The target was the bacterial large ribosomal subunit protein bL17.

Target sequence: MRHRKAGRKFGRRTNPRKNLFRNLAVSLILHERMTTTLAKAKTIQPIVERLVTLAREDTDHHRRLAWAQLGDQRAVAKLFDVIAPRFVGQPGGYTRIYRIGQRRGDGAPLALIEFVA

Starting antibody Fv, with heavy (HC) and light (LC) chains each numbered sequentially: VH: EVQLQESGPSLVKPSQTLSLTCSVTGDSISLRFWSWIRKFPGNKLEYMGYILDPEMIYYHPSLKSRISITRDTSKNQYYLQLNSVTTEDTATYYCARYNSAYWGQGTSVTVSS VL: DIVLTQSPATLSVTPGDSVSLSCRASQSVGLFLHWYQQKSHESPRLLIKYANQLVSGIPSRFSGSGSGTDFTLSINSVETEDFGMYFCQQIYKESATFGGGTKLEIK

A model of the two together, with the target as the first chain:
């Protein structure tokens, strides 16, 4: 057997980075701003901005797509009802990243990411 | 099409609790924010608050000590409870889907001895 | 928190006149302001969302303008069906405050 999949069938868990970024995107949507490493902020920025673009047209289909990515009912509701309406007519540029220093332990660059409106 | 309908008593005595129901058809209440608004005699509107779920609720600061907004997703209904009412709570009460054109027709509530 | 001041309180006009209704916010609300019409014994009717976006089904004689703290609802050539109350609402903060209203009445 080329792949040792017995005891390693992790379906939804074969991509822990995907779960990390899902959780970060949910946090940003729910709180509208957050502090994280610069690398994480830059990674979630296009993910969240695509979700805002998706939510500009509020349909059951689009809500199901956002649910599949976010896995959080409150985040989906806030994305569609509160956040996306702020950006009607705006094709992008929904978030902004500010560099705010370095983490003491490993010196990782820190950033604030937030919705611009 | 989304429709909202208020129901509850039209007359409540002072110091009692006002309880209203909003019944929603054409949409699921579990996936959106839902509001209560009231209009006083003299045409003044007051936004009372909203609910998404028990952990995401807003109450107008002037009402925080007396107001409760709850929901029952199995009945697709959400509720207003206003404690210790006075004659100043006499108003027409509306339920509405947050940030949308979907409003109920309103229910008139009088607080009187 | 955010106070919306509408002026004038009452506006008396003849059908065919063009009018402007003012809403002033105590602090900036960006574009996050809605306009409603309410006729006697009816629910509020959303006319304009986000300061300047005409709601589907609302006549094109209605328009909105402004941003920040100063907003205007304009009605070009008032019709008899337009008489009633007009309210602004800010949706910038959770308080979602309404203005005090302007009564548009026939002269």
């Amino acid at each position: 057997m080329r792949h040792r999949k017995a005891g390693r069938k992790f379906g939804r868990r074969t991509n822990p980075r995907k779960n990390l970024f899902r959780n970060l995107a949910v946090s940003l949507i729910l709180h509208e701003r957050m502090t994280t490493t610069l690398a994480k902020a830059k990674t979630i920025q296009p993910i969240v901005e695509r979700l805002v673009t998706l939510a500009r047209e509020d349909t059951d289909h689009h809500r199901r797509l956002a649910w599949a990515q976010l896995g959080d009912q409150r985040a989906v509701a806030k994305l569609f009802d509160v956040i996306a309406p702020r950006f009607v007519g705006q094709p992008g540029g929904y978030t902004r990243i500010y560099r705010i220093g370095q983490r003491r332990g490993d010196g990782a660059p820190l950033a604030l990411i937030e919705f611009v409106a | 099409e989304v429709q909202l309908q208020e129901s509850g008593p039209s007359l409540v005595k002072p110091s009692q609790t006002l309880s209203l129901t909003c019944s929603v058809t054409g949409d699921s209440i579990s996936l959106r924010f839902w509001s209560w608004i009231r209009k006083f005699p003299g045409n003044k509107l007051e936004y009372m608050g909203y609910i998404l779920d028990p952990e995401m609720i807003y109450y107008h600061p002037s009402l925080k000590s007396r107001i409760s907004i709850t929901r029952d997703t199995s009945k697709n209904q959400y509720y207003l409870q206003l404690n210790s009412v006075t004659t100043e709570d006499t108003a027409t009460y509306y339920c509405a889907r947050y940030n949308s054109a979907y409003w109920g027709q309103g229910t008139s509530v009088t607080v009187s001895s | 928190d955010i106070v919306l001041t509408q002026s004038p309180a009452t506006l008396s006009v003849t059908p065919g006149d063009s009018v402007s209704l003012s809403c002033r916010a105590s602090q900036s609300v960006g574009l996050f302001l809605h306009w409603y019409q309410q006729k006697s014994h009816e629910s509020p009717r959303l006319l304009i969302k986000y300061a300047n976006q005409l709601v589907s089904g609302i006549p094109s004689r209605f328009s909105g303008s402004g941003s920040g703290t100063d907003f205007t609802l304009s009605i070009n050539s008032v019709e008899t069906e337009d008489f009633g109350m007009y309210f602004c609402q800010q949706i910038y903060k959770e308080s979602a405050t309404f203005g005090g209203g302007t009564k548009l009445e026939i002269k």

All structures and outcomes described here were predicted by computation, and none was measured.

The first variant combined HC p.Ser30Asp with LC p.Tyr50Lys and came out far behind its parent, the starting design, in the prediction. HC Ser30 had grazed target Gln73, and LC Tyr50 had rested on target Pro85. The variant could not be placed reliably, so its contacts were unknown. Neither swap was kept.

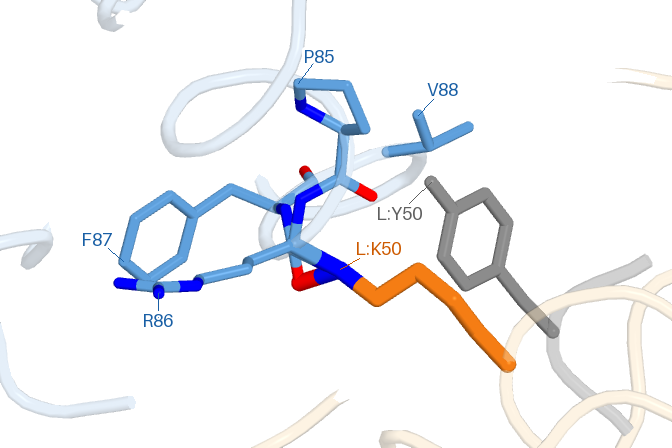
LC p.Tyr50Lys near target Pro85 and Val88, with the old side chain gray, the new one orange and target residues blue. In every panel, a dashed line is a polar contact in that particular model; the text goes by what most predictions agree on, which may be fewer bonds.

The swap HC p.Leu31Arg was computed to be favorable. Leucine had packed against target Gln73. Arginine preserved a backbone hydrogen bond to target Arg63 and added a salt bridge to target Asp60, an attraction that probably outweighed the nearby positive charge of Arg63. This variant became the parent.

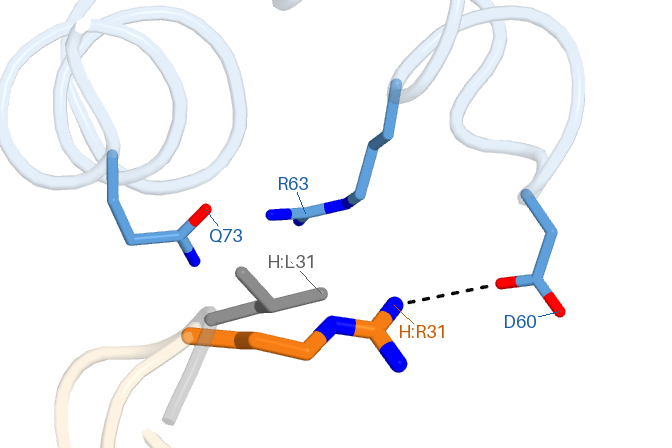
HC p.Leu31Arg with target Asp60, Arg63 and Gln73.

Pairing HC p.Leu52Tyr with LC p.Phe32Leu gave a design superior by the score. The tyrosine still packed against target Arg74 and Ala77, and added a hydrogen bond to the backbone of target Gln73. LC Leu32 stayed against target Arg86, while LC Leu31 gained contact with target Val88. These gains apparently offset losses that included salt bridges from HC Arg31 to target Asp60 and from HC Arg32 to target Asp81. Both swaps were carried forward.

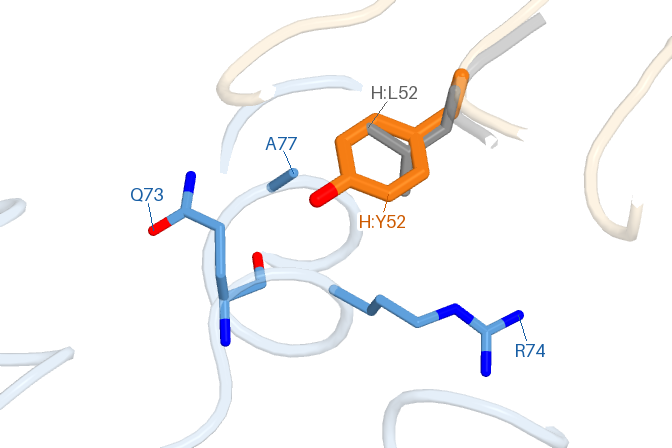
HC p.Leu52Tyr beside target Gln73, Arg74 and Ala77.

With HC p.Arg31Thr, the prediction was essentially unchanged. In this parent the arginine only brushed target Arg63, Gln73 and Ala77, and threonine did likewise. With its salt bridge already gone, the long side chain seemingly contributed little. The parent was retained.

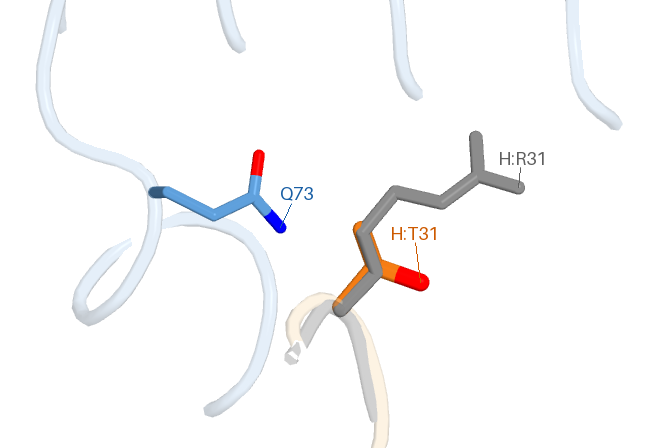
HC p.Arg31Thr near target Gln73.

HC p.Tyr52Thr made the design far less likely to bind, by the model. The short threonine scarcely reached target Ala77 and gave up both the packing against target Arg74 and the hydrogen bond to target Gln73. HC Phe33 also lost its backbone hydrogen bond to target Asp81. The site appeared to need a side chain large enough to lie along the target helix, and tyrosine stayed.

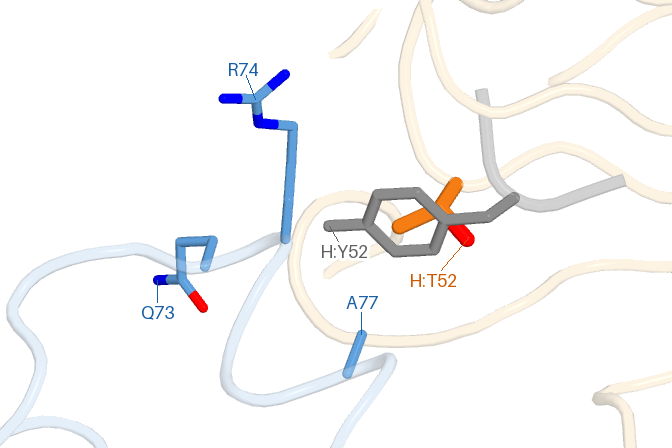
HC p.Tyr52Thr with target Gln73, Arg74 and Ala77.

A variant carrying HC p.Ser30Ile, HC p.Phe33Asp and HC p.Tyr52Phe was far inferior by the score and was dropped. It yielded no dependable pose. HC Phe33 had covered target Ala77, Lys78, Asp81 and Val82, so aspartate plausibly removed packing while bringing a negative charge toward Asp81, although the other swaps may have contributed.

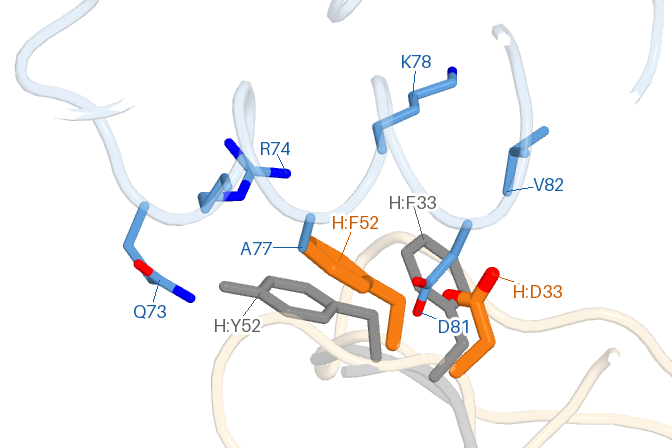
HC p.Tyr52Phe and HC p.Phe33Asp, laid onto the parent's pose, near target Arg74, Ala77 and Asp81.

HC p.Phe33Tyr together with HC p.Met56Asp came out ahead in the prediction, giving a new parent. Tyrosine reproduced the ring's packing on target Ala77, Lys78, Asp81 and Val82, and the backbone hydrogen bond to Asp81 persisted. Aspartate made less contact with target Arg74 than methionine had, and HC Glu55 lost its salt bridge to that residue. The contacts did not explain the improvement.

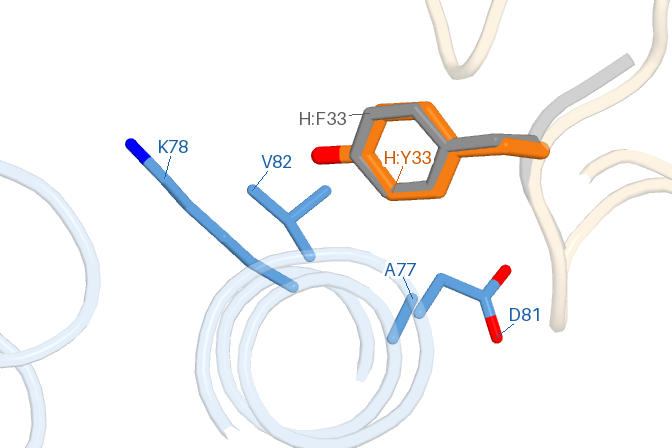
HC p.Phe33Tyr against target Ala77, Lys78, Asp81 and Val82.

The combination of HC p.Tyr33His, HC p.Asp53Glu and LC p.Leu31Tyr was computed to be strongly unfavorable and was discarded. Histidine added a hydrogen bond to target Asp81, but its smaller ring no longer packed against target Lys78 or Val82. Glutamate, despite having the same charge, lost the aspartate's salt bridge to target Arg74. The LC swap shifted contact from target Val88 to Gly89. Any of these changes could have mattered.

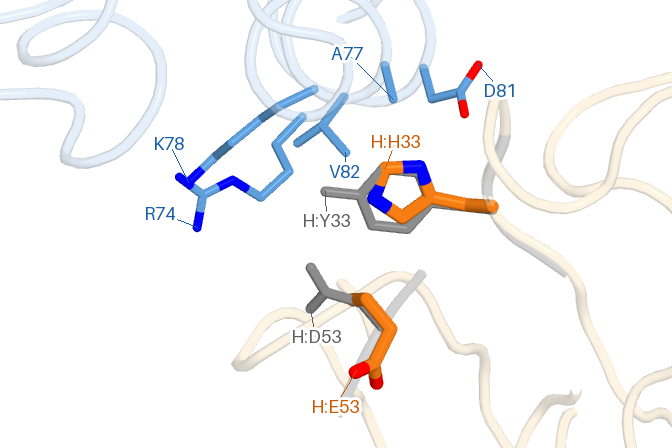
HC p.Tyr33His and HC p.Asp53Glu with target Arg74, Lys78, Asp81 and Val82.

HC p.Tyr98Met with LC p.Tyr50Val was inferior by the score, so both tyrosines remained. Methionine only skimmed target Asp81, where the ring had packed, and valine contacted target Arg86 and Val88 in place of Pro85 and Val88. Reduced aromatic packing was a plausible cause, though salt bridges also rearranged elsewhere.

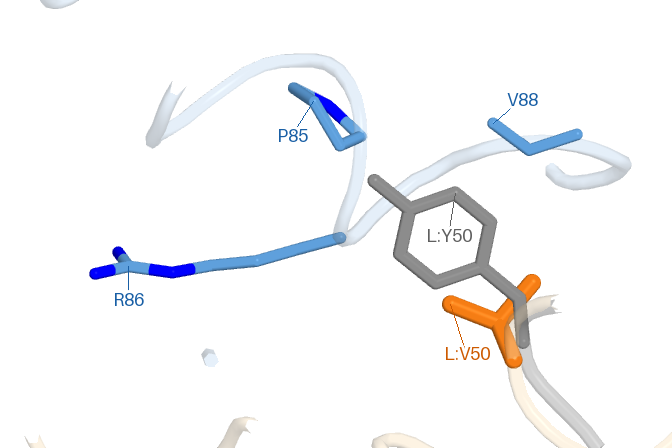
LC p.Tyr50Val near target Pro85, Arg86 and Val88, with the parent laid onto the new pose.

By the model, a variant with HC p.Arg32Asp, HC p.Glu55Ile and LC p.Tyr50Leu was much less likely to bind, and it was set aside. Its placement was uncertain. In the parent, HC Arg32 had formed salt bridges with target Asp58 and Asp60, so reversing its charge may have turned attraction into repulsion. HC Glu55 had made little contact, whereas LC Tyr50 had lain against target Pro85 and Val88.

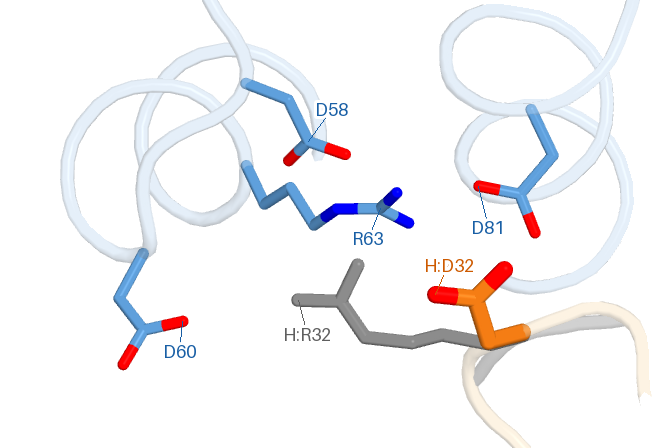
HC p.Arg32Asp, laid onto the parent's pose, near target Asp58, Asp60 and Arg63.

HC p.Arg32Asn, HC p.Asp53Gly and LC p.Leu31Ile together fell far behind in the prediction and were not adopted. Again no reliable pose emerged. Neutral asparagine and glycine could not reproduce the parent's salt bridges to target Asp58, Asp60 and Arg74, which suggested that removing charges could be costly even without reversing them.

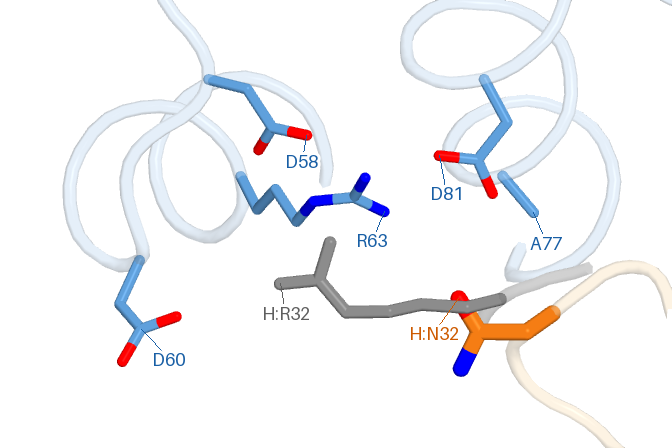
HC p.Arg32Asn with target Asp58, Asp60, Arg63 and Asp81.

The pair HC p.Arg31Lys and HC p.Tyr33Phe was computed to be unfavorable, leaving the parent in place. Lysine kept the backbone hydrogen bond to target Arg63 but lost the packing that arginine now made against target Gln73, and HC Arg32 lost its salt bridge to target Asp60. Phenylalanine matched the tyrosine's contacts. The result was consistent with a preference for HC Tyr33, although no variant isolated it.

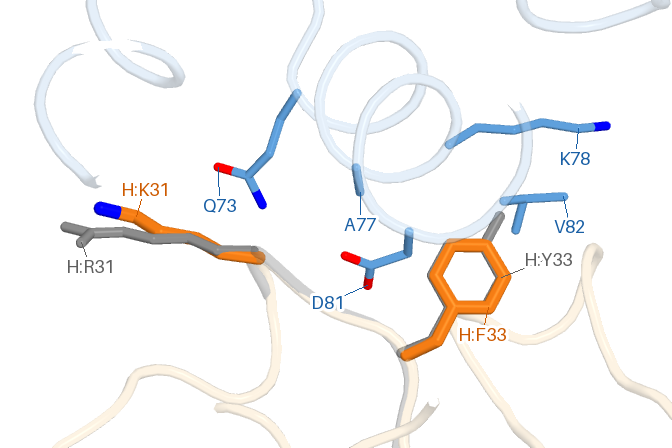
HC p.Tyr33Phe and HC p.Arg31Lys near target Gln73, Ala77 and Asp81.

Combining HC p.Asn99Thr with LC p.Leu31Ile produced a design markedly inferior by the score, and neither swap was retained. Asparagine had lightly touched target Asp81 and Pro85, while threonine made no lasting contact. Isoleucine, like leucine, packed against target Val88. These small differences hardly explained so large a drop, but HC Arg32 also lost its salt bridge to target Asp60 and its packing on target Arg63.

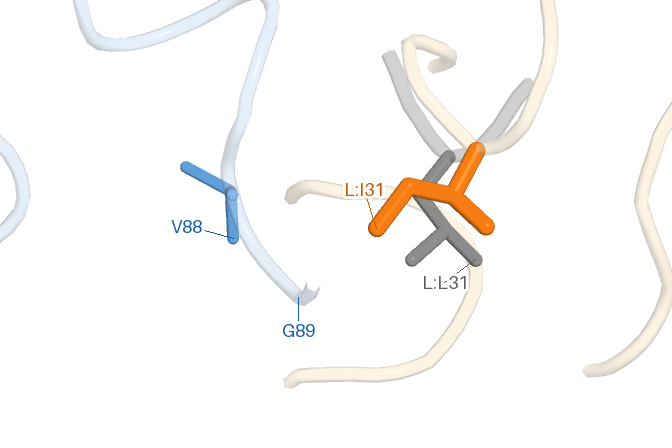
LC p.Leu31Ile beside target Val88 and Gly89.

LC p.Tyr50Arg with LC p.Gln53Arg came out far behind in the prediction and was rejected. Both arginines packed against target Val88, and LC Arg50 hydrogen-bonded to the target backbone at Pro85 and Val88. However, the ring's packing on Pro85 disappeared, as did that of LC Leu31 on target Val88. The new bonds perhaps failed to repay the cost of placing charges on a nonpolar patch.

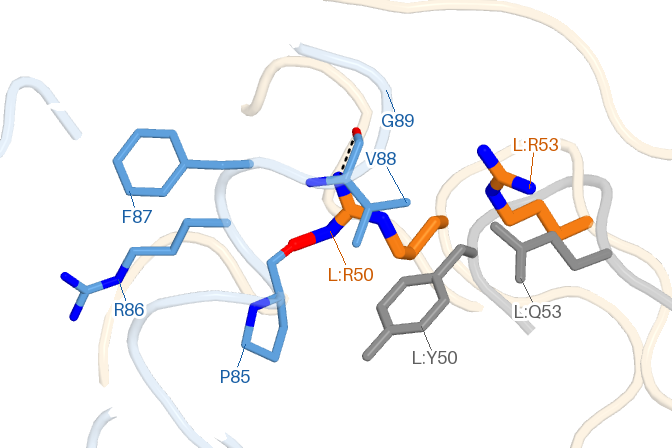
LC p.Tyr50Arg and LC p.Gln53Arg with target Pro85, Arg86 and Val88.

The swaps HC p.Asp56Phe, HC p.Tyr98Lys and LC p.Gly30Arg made the design more likely to bind, by the model, and all passed into the parent. Where aspartate had only grazed target Arg74, phenylalanine packed against both it and target Leu30. Lysine exchanged the tyrosine's packing on target Asp81 for a hydrogen bond to its backbone. Arginine, replacing a glycine with no stable contact, hydrogen-bonded to target Gln90 and the backbone of target Arg86. HC Glu55 also regained its salt bridge to target Arg74. The broader interface probably helped, but no single swap could be credited.

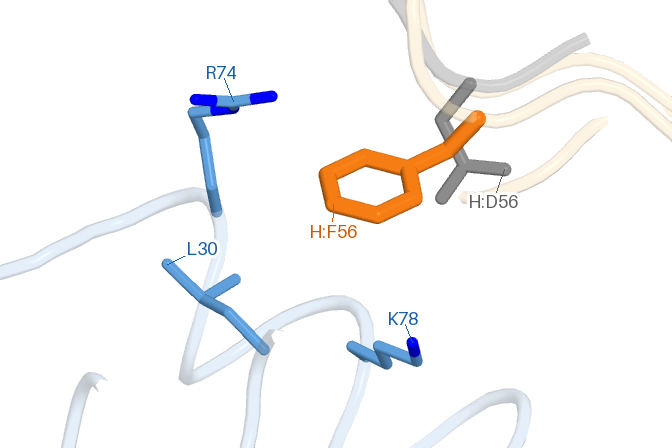
HC p.Asp56Phe with target Leu30, Arg74 and Lys78.

HC p.Tyr33Met with LC p.Ile91Lys was computed to be highly unfavorable and was not kept. Methionine still packed against target Ala77, Asp81 and Val82, but lost target Lys78 and the backbone hydrogen bond to Asp81. Lysine lacked even the isoleucine's faint contact with target Pro85. Packing also lapsed between HC Phe56 and target Leu30, and between LC Tyr50 and target Pro85, suggesting a disturbance across both chains.

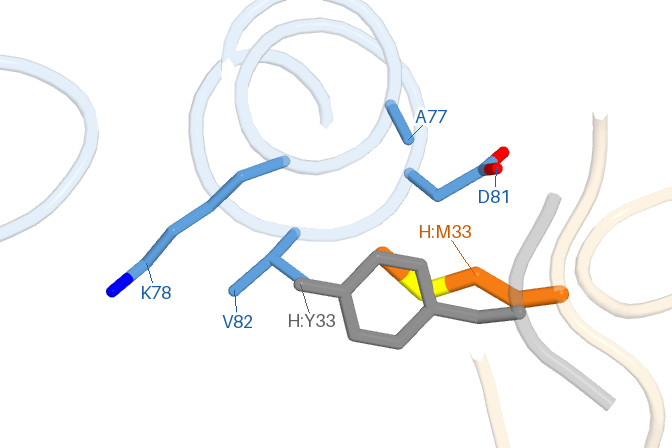
HC p.Tyr33Met against target Ala77, Lys78, Asp81 and Val82.

The best design overall was far superior to the start by the score, with a confidently predicted interface. It carried p.Leu31Arg, p.Phe33Tyr, p.Leu52Tyr, p.Met56Phe and p.Tyr98Lys in HC, and p.Gly30Arg and p.Phe32Leu in LC.

Final sequence: VH: EVQLQESGPSLVKPSQTLSLTCSVTGDSISRRYWSWIRKFPGNKLEYMGYIYDPEFIYYHPSLKSRISITRDTSKNQYYLQLNSVTTEDTATYYCARKNSAYWGQGTSVTVSS VL: DIVLTQSPATLSVTPGDSVSLSCRASQSVRLLLHWYQQKSHESPRLLIKYANQLVSGIPSRFSGSGSGTDFTLSINSVETEDFGMYFCQQIYKESATFGGGTKLEIK

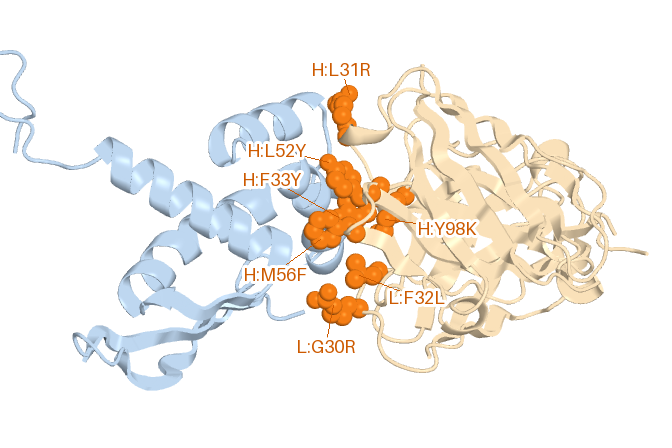
The whole final complex, with the target pale blue, the binder pale orange and side chains that differ from the start as orange spheres.

Against this target, the predictions favored aromatic side chains along the target helix from Gln73 to Val82: tyrosines at HC 33 and HC 52, and phenylalanine at HC 56 reaching target Leu30. Complementary charges flanked them, with HC Arg32 facing target Asp58 and Asp60, and HC Asp53 and HC Glu55 facing target Arg74. LC Tyr50 and LC Leu32 covered target Pro85, Arg86 and Val88, while long hydrogen-bond donors at HC 98 and LC 30 reached the target backbone.

The predictions most directly disfavored shrinking HC Tyr52 to threonine. With less certainty, because the swaps came in groups, they also argued against a smaller or nonaromatic residue at HC 33, loss of the salt bridges at HC 32 and HC 53, and a basic or aliphatic replacement for LC Tyr50.